Designing a minibinder against an ArsR family regulator

The target was an ArsR family transcriptional regulator from an unclassified Acidovorax, or possibly one domain of that protein.

Target sequence: MTRAPALRKLLAVEPLYRDEIFEVMGGQRIHVLQAIDELKRSGDLDTPGGPKHFRCRYRLTPKGRARAFGSPA

Starting minibinder sequence: MSEDERNIRAIELGLRIAKSYWGRGINPRDAVQDVLEKLGDRYSRMERLLIAEILGAESLEDARELARDALRTARRRMRRKRRARRQ

Computed backbone of the complex, before any changes:
């Protein structure tokens, strides 16, 4: 199973800190990290890079929001 | 009831809702906001997020696996808290 679709929908509810994503999704951290990487590579997720990523909320790009449940009207 | 116990119940509720939709051949991901609105403020932020991730799965099989992972994590936290209190 890929966790990327569930993570996309989760972030469509609200942006989350990295630790919050781990807390909600559970399971092995590597699988959650893989889902994050998948969404970054597909252009659905945009986060600040570098050492401060743990201090920023992960949020969907406009493309990611459209894919999660279509464009907001 | 403890926070972990409430989270376990929320995960189980999310799975029950997912089973209901998939049993009717309907993908629940388009209904996530409607479900969360009906649940209202009776459920905490964490409980609502747990439900949302399970409803966001692409299949019932995926919803079950997500719920299993979330349940395992919540139950492990409860066991760690019990162990820490004994030490």
């Amino acid at each position: 199973m890929t966790r990327a679709p569930a993570l996309r929908k989760l972030l469509a509810v609200e942006p989350l800190y990295r630790d919050e994503i781990f807390e909600v999704m559970g399971g092995q951290r590597i699988h959650v990290l893989q889902a994050i990487d998948e969404l970054k590579r597909s252009g659905d997720l945009d986060t600040p890079g570098g050492p401060k990523h743990f201090r920023c909320r992960y949020r969907l790009t406009p493309k990611g929001r459209a894919r999660a449940f279509g464009s907001p009207a | 009831m403890s926070e972990d116990e409430r989270n376990i119940r929320a995960i189980e509720l999310g799975l029950r809702i997912a089973k209901s939709y998939w049993g009717r051949g309907i993908n629940p991901r388009d209904a996530v906001q409607d479900v969360l609105e009906k649940l209202g403020d009776r459920y905490s932020r964490m409980e609502r997020l747990l439900i949302a991730e399970i409803l966001g799965a692409e299949s019932l099989e995926d919803a079950r696996e997500l719920a299993r992972d979330a349940l395992r994590t919540a139950r492990r936290r409860m066991r760690r808290k019990r162990r820490a209190r004994r030490q």

All structures and outcomes here were computed, with a score for the predicted interface, rather than an experiment, deciding each comparison.

The first step, L50W in the binder's third helix, ranked far worse than the starting design. The leucine had rested against the target's V24, and with tryptophan in its place the binder could not be positioned reliably. That left no contacts to interpret, but the large double ring probably needed more room than this spot offered. The starting sequence remained the working design.

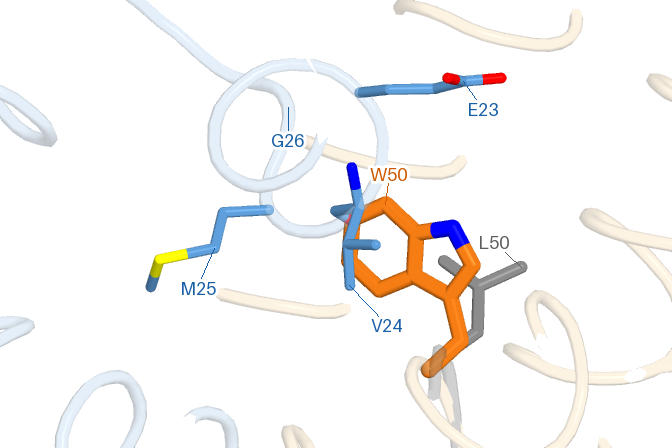
L50W laid onto the earlier design's pose near target residues E23, V24 and M25, with the old side chain in gray, the new one in orange and the target's residues in blue. These views use one predicted model apiece and draw its polar contacts as dashes; the text follows the consensus of the predictions, so the two can differ.

Next came E65K+R77Q, both in the fourth helix, and the calculation strongly disfavored the pair. The binder's E65 had touched the target's M1 and formed a salt bridge with its R3, while R77 had lain against the target's E23. The variant gave no trustworthy model of the complex. Putting a positive lysine beside an arginine was a plausible cause, although its effect could not be separated from the loss of charge at position 77.

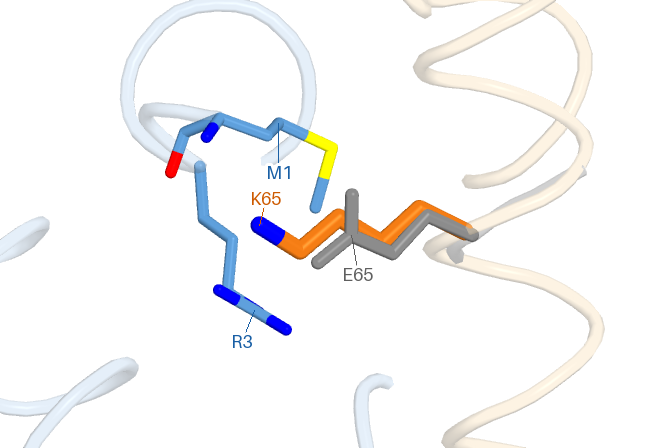
E65K overlaid on the earlier design's pose, beside target residues M1 and R3.

D69Y, also in the fourth helix, was predicted to impair binding. The aspartate had formed a salt bridge with the target's R3 and touched its G27. Tyrosine still reached both residues but offered no negative charge. The binder also lost the salt bridge from E65 to R3, the hydrogen bond from R29 to the target's K9, and the contact between Q33 and the target's F69. An aromatic ring seemed a poor trade for charge pairing here.

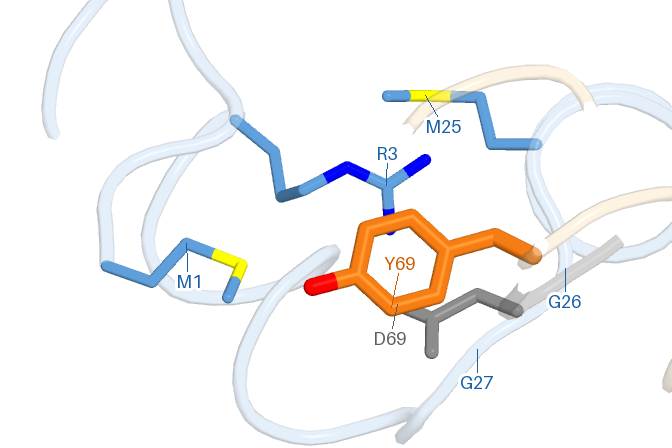
D69Y with target residues R3, G26 and G27.

D62I+T73Y, on the same helix, was inferior by the score. D62 had touched the target's M1, whereas isoleucine found no lasting partner. Tyrosine at 73 lay against the target's E23 and G26 but gave up the threonine's hydrogen bond to the backbone of G27. Nearby, the binder's D69 gained a backbone hydrogen bond with G27 and its R77 a salt bridge with E23, while its E65 lost the bridge to the target's R3 and its L66 left M1. Neither replacement could be blamed alone, and both were dropped.

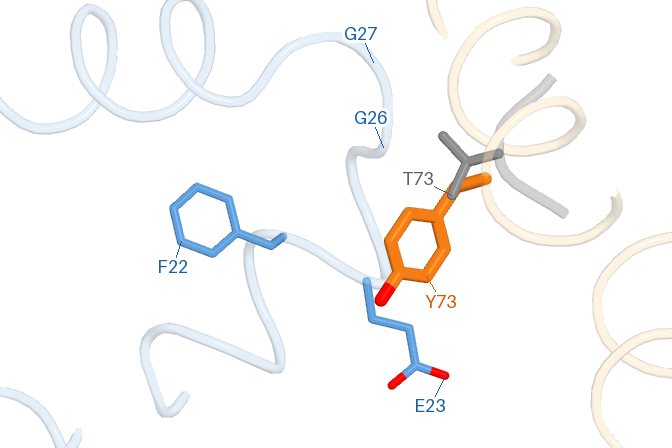
T73Y near target residues E23, G26 and G27.

N7R+R29S ranked better and became the working design. In the first helix, N7 had made no consistent contact, but the longer, positive arginine reached the target's E23 and formed a salt bridge. In the second helix, serine kept the hydrogen bond from the backbone of position 29 to the target's K9 and also nestled against that lysine, which gained a salt bridge with the binder's D30. Adding a positive charge near a glutamate and removing one near a lysine both made chemical sense, but the step did not show how much each contributed.

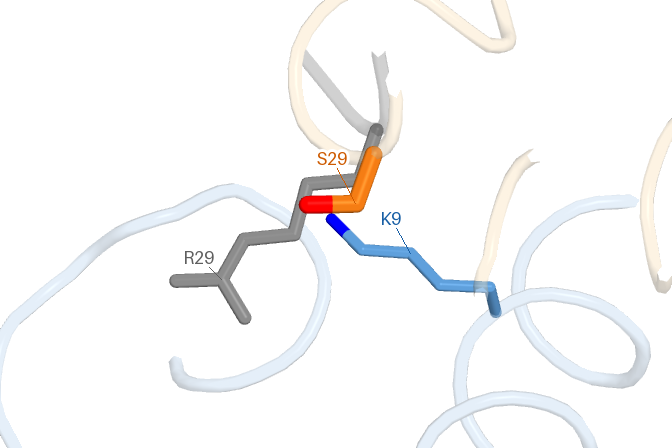
R29S beside the target's K9.

Q33F, in the second helix, was predicted to improve binding and was carried forward. Glutamine had only grazed the target's A12, V13 and F69, whereas phenylalanine settled against this nonpolar patch. The binder's V32 also came into contact with the target's K9, although S29 stopped leaning on that lysine and D30 lost its salt bridge to it. Covering the hydrophobic surface apparently outweighed those losses.

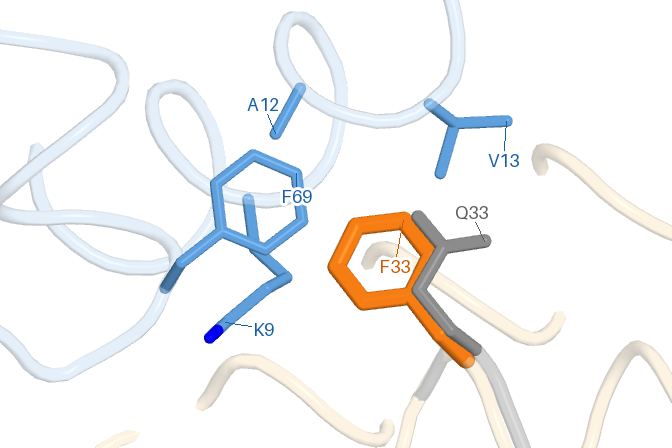
Q33F with target residues A12, V13 and F69.

A70F, in the fourth helix, was predicted to destabilize the complex severely. The alanine had sat just within reach of the target's V24 and M25, and the phenylalanine variant yielded no dependable binding arrangement. A light contact can look like an invitation to add bulk, but the space here may have suited little more than a methyl group.

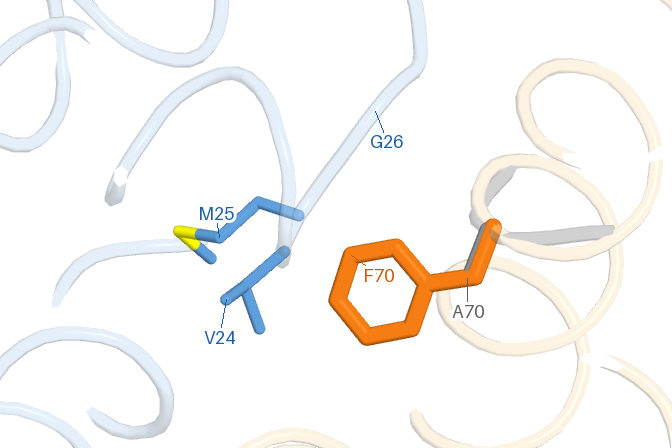
A70F superimposed on the earlier design's pose, near target residues V24, M25 and G26.

E53Q+R77N left the ranking about where it was and was not kept. In the third helix, glutamine preserved the glutamate's contacts with the target's L10, V24 and M25 and added a hydrogen bond to the backbone of V24. Asparagine at 77 lost the salt bridge that arginine was by then making with the target's E23, and the binder's L49 lost touch with the target's L16. The gain and losses may have cancelled, or each may have mattered little.

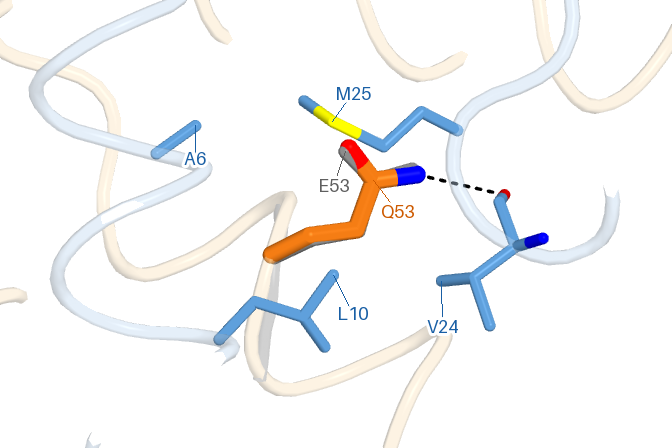
E53Q among target residues L10, V24 and M25.

A70Y ranked far below the working design. In place of the alanine's faint contact with the target's V24 and M25, there was again no reliable placement of the binder. Tyrosine's hydroxyl group did not rescue the aromatic ring, which supported the idea that size was the problem at position 70.

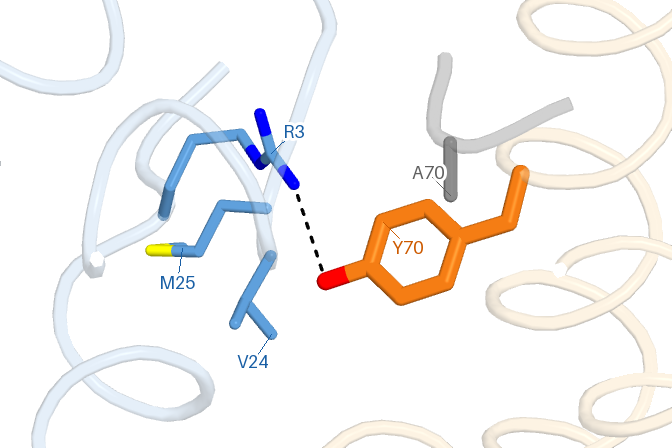
A70Y with target residues R3, V24 and M25.

The calculation favored the next step, E53Y, and it joined the working design. Tyrosine retained the contacts with the target's L10, V24 and M25 and extended to its A6, while the binder's R45 stopped pressing against the target's E14 but kept its salt bridges. The target side chains around position 53 were nonpolar, so a neutral ring probably covered them better than a charged glutamate, which is costly to shield from water.

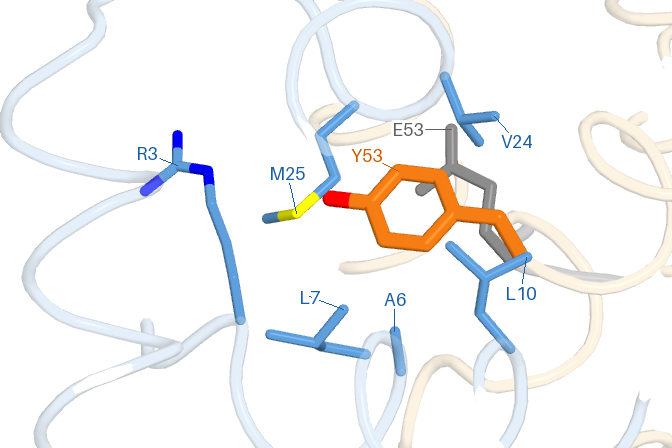
E53Y among target residues A6, L10, V24 and M25.

R77K made no appreciable difference to the score, so arginine stayed. Lysine kept the positive charge but only brushed the target's E23, where arginine had formed a salt bridge. This suggested that the bridge contributed little, perhaps because the binder's R7 already paired with the same glutamate.

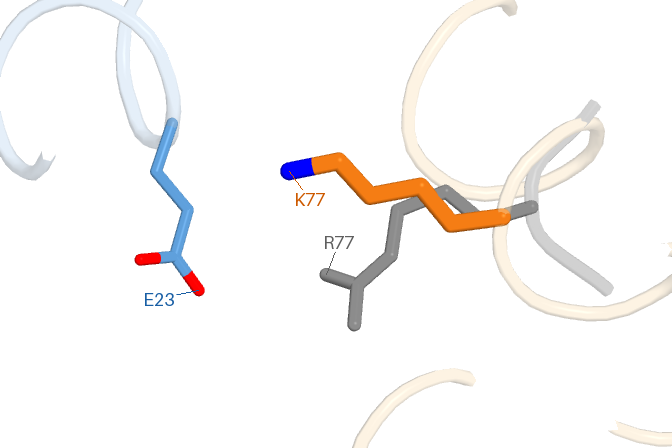
R77K beside the target's E23.

D30Q, in the second helix, ranked about level with the working design and was not adopted. Neither side chain made a persistent contact with the target. The aspartate's salt bridge to the target's K9 had disappeared when F33 arrived, so there was apparently little left to lose by removing the charge.

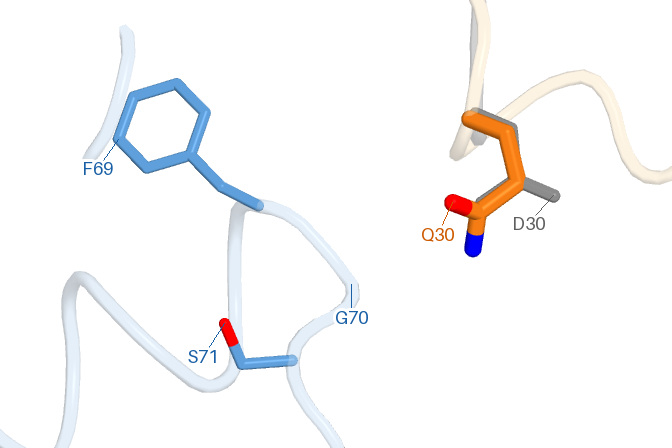
D30Q with target residues F69, G70 and S71.

D69K was disfavored by the calculation. The aspartate's salt bridge with the target's R3 and its contact with G27 both vanished, leaving a positive lysine close to a positive arginine. Together with the earlier tyrosine replacement, this pointed to a preference for negative charge at binder position 69.

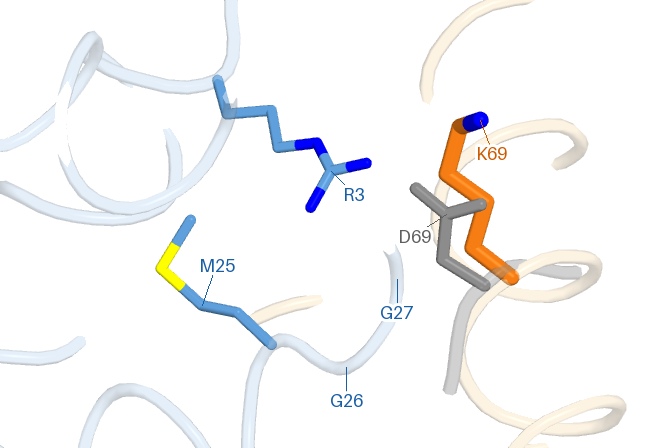
D69K near target residues R3 and G27.

S29E+M46N was predicted to weaken binding. Glutamate at 29 maintained the backbone hydrogen bond to the target's K9 and also lay against it. In the third helix, methionine had covered the target's E23 and V24, but the shorter, polar asparagine held on to neither. The binder's R45 regained its close contact with the target's E14. Losing the methionine looked like the likelier cause, although neither replacement was tested alone.

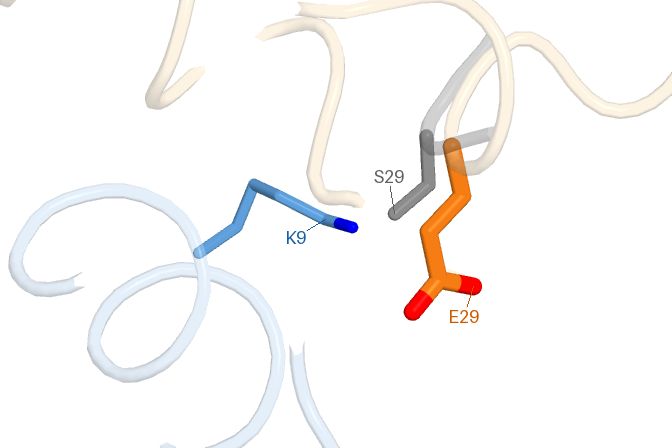
S29E beside the target's K9.

Y53W ranked worse than the working design. Tryptophan kept the tyrosine's contacts with the target's A6, L10, V24 and M25 and reached its R3 and L7 as well, so the contacts did not explain the result. The larger ring may have fitted less comfortably, and touching more of the target was no guarantee of a better prediction.

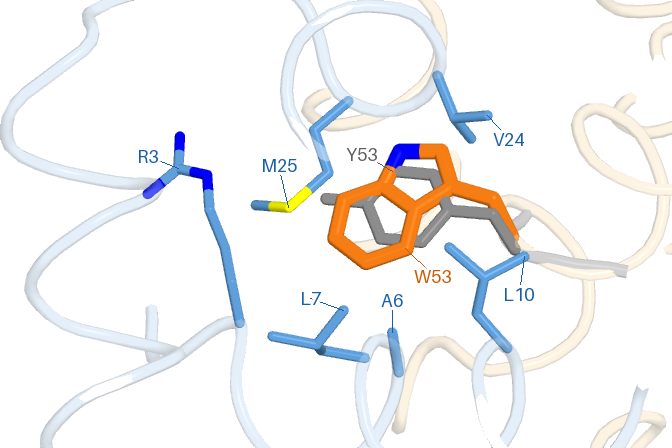
Y53W among target residues R3, A6, L7, L10, V24 and M25.

With F33L+G56A, predicted binding was essentially unchanged, and the pair was set aside. Leucine still met the target's V13 and F69 but no longer its A12. In the third helix, alanine at 56 made firmer contact with the target's A6 and K9, which glycine had only skimmed. The binder's S29 took over from V32 in resting against K9, and its L49 lost touch with V13. Either leucine was an adequate substitute, or alanine made up for a loss.

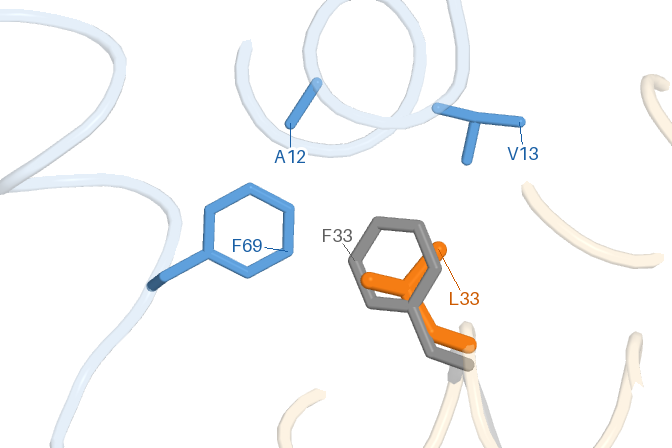
F33L with target residues A12, V13 and F69.

Y53I was predicted to destabilize the complex. Isoleucine touched the same target residues as tyrosine, namely A6, L10, V24 and M25. Elsewhere, however, the binder's L49 came away from the target's V13 and E14, and its T73 from the target's G26. The short, branched side chain may have altered how the helices sat, suggesting that position 53 needed a suitable shape as well as a nonpolar surface.

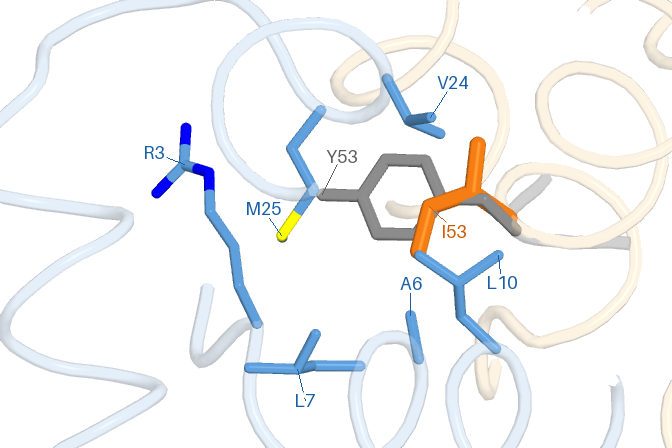
Y53I among target residues A6, L10, V24 and M25.

S29R+R45G was inferior by the score and was not retained. Restoring arginine at 29 left the backbone hydrogen bond to the target's K9 intact, while glycine at 45 erased the salt bridges with the target's E14 and E20. Those lost charge pairs offered a likely explanation, but glycine can also loosen a helix, and the return of a positive charge near K9 could have contributed.

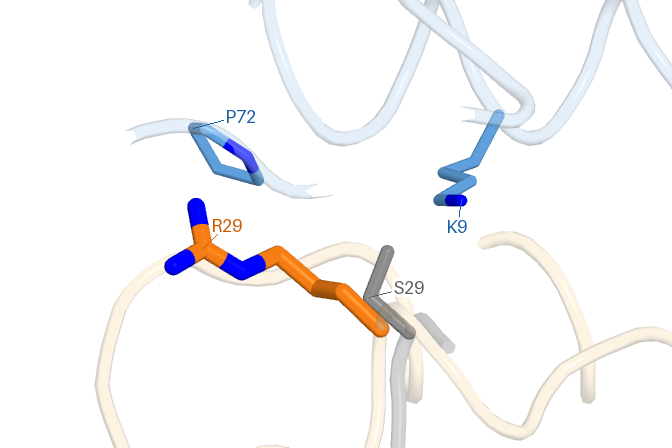
S29R with target residues K9 and P72.

The best design overall carried N7R+R29S+Q33F+E53Y. It ranked far better than the start, and its interface was predicted with confidence.

Final sequence: MSEDERRIRAIELGLRIAKSYWGRGINPSDAVFDVLEKLGDRYSRMERLLIAYILGAESLEDARELARDALRTARRRMRRKRRARRQ

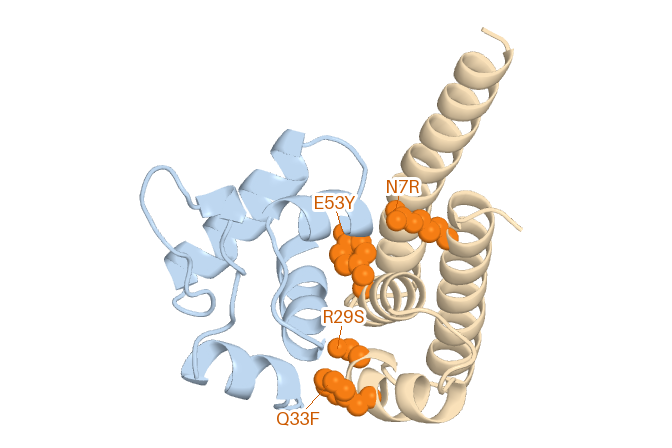
The whole final complex, with the target in pale blue, the binder in pale orange and the side chains that differ from the start as orange spheres.

Taken together, the predictions favored a binder that covered the target's nonpolar patches with well-fitting side chains. The clearest cases were phenylalanine at binder position 33, against the target's A12, V13 and F69, and tyrosine at 53, against its A6, L10, V24 and M25. Tyrosine outranked glutamate, tryptophan and isoleucine at 53, while leucine at 33 was tolerated alongside G56A. The binder's L36, M46, L49 and L50 completed this hydrophobic face.

Around that face, the calculation favored complementary charges: acidic side chains at binder position 69, and probably 65, for the target's R3, arginine at 45 for its E14 and E20, and arginine at 7 for its E23. The best design also used S29 and T73 for hydrogen bonds with the target's K9 and G27, respectively. Of these positions, only 69 was tested on its own. Binder positions 30 and 77 appeared more forgiving.

The changes to avoid, by these predictions, were above all bulky aromatic rings at binder positions 50 and 70, followed by positive charge facing the target's R3 and, less certainly, replacements that stripped away the contacts of the binder's R45 or M46.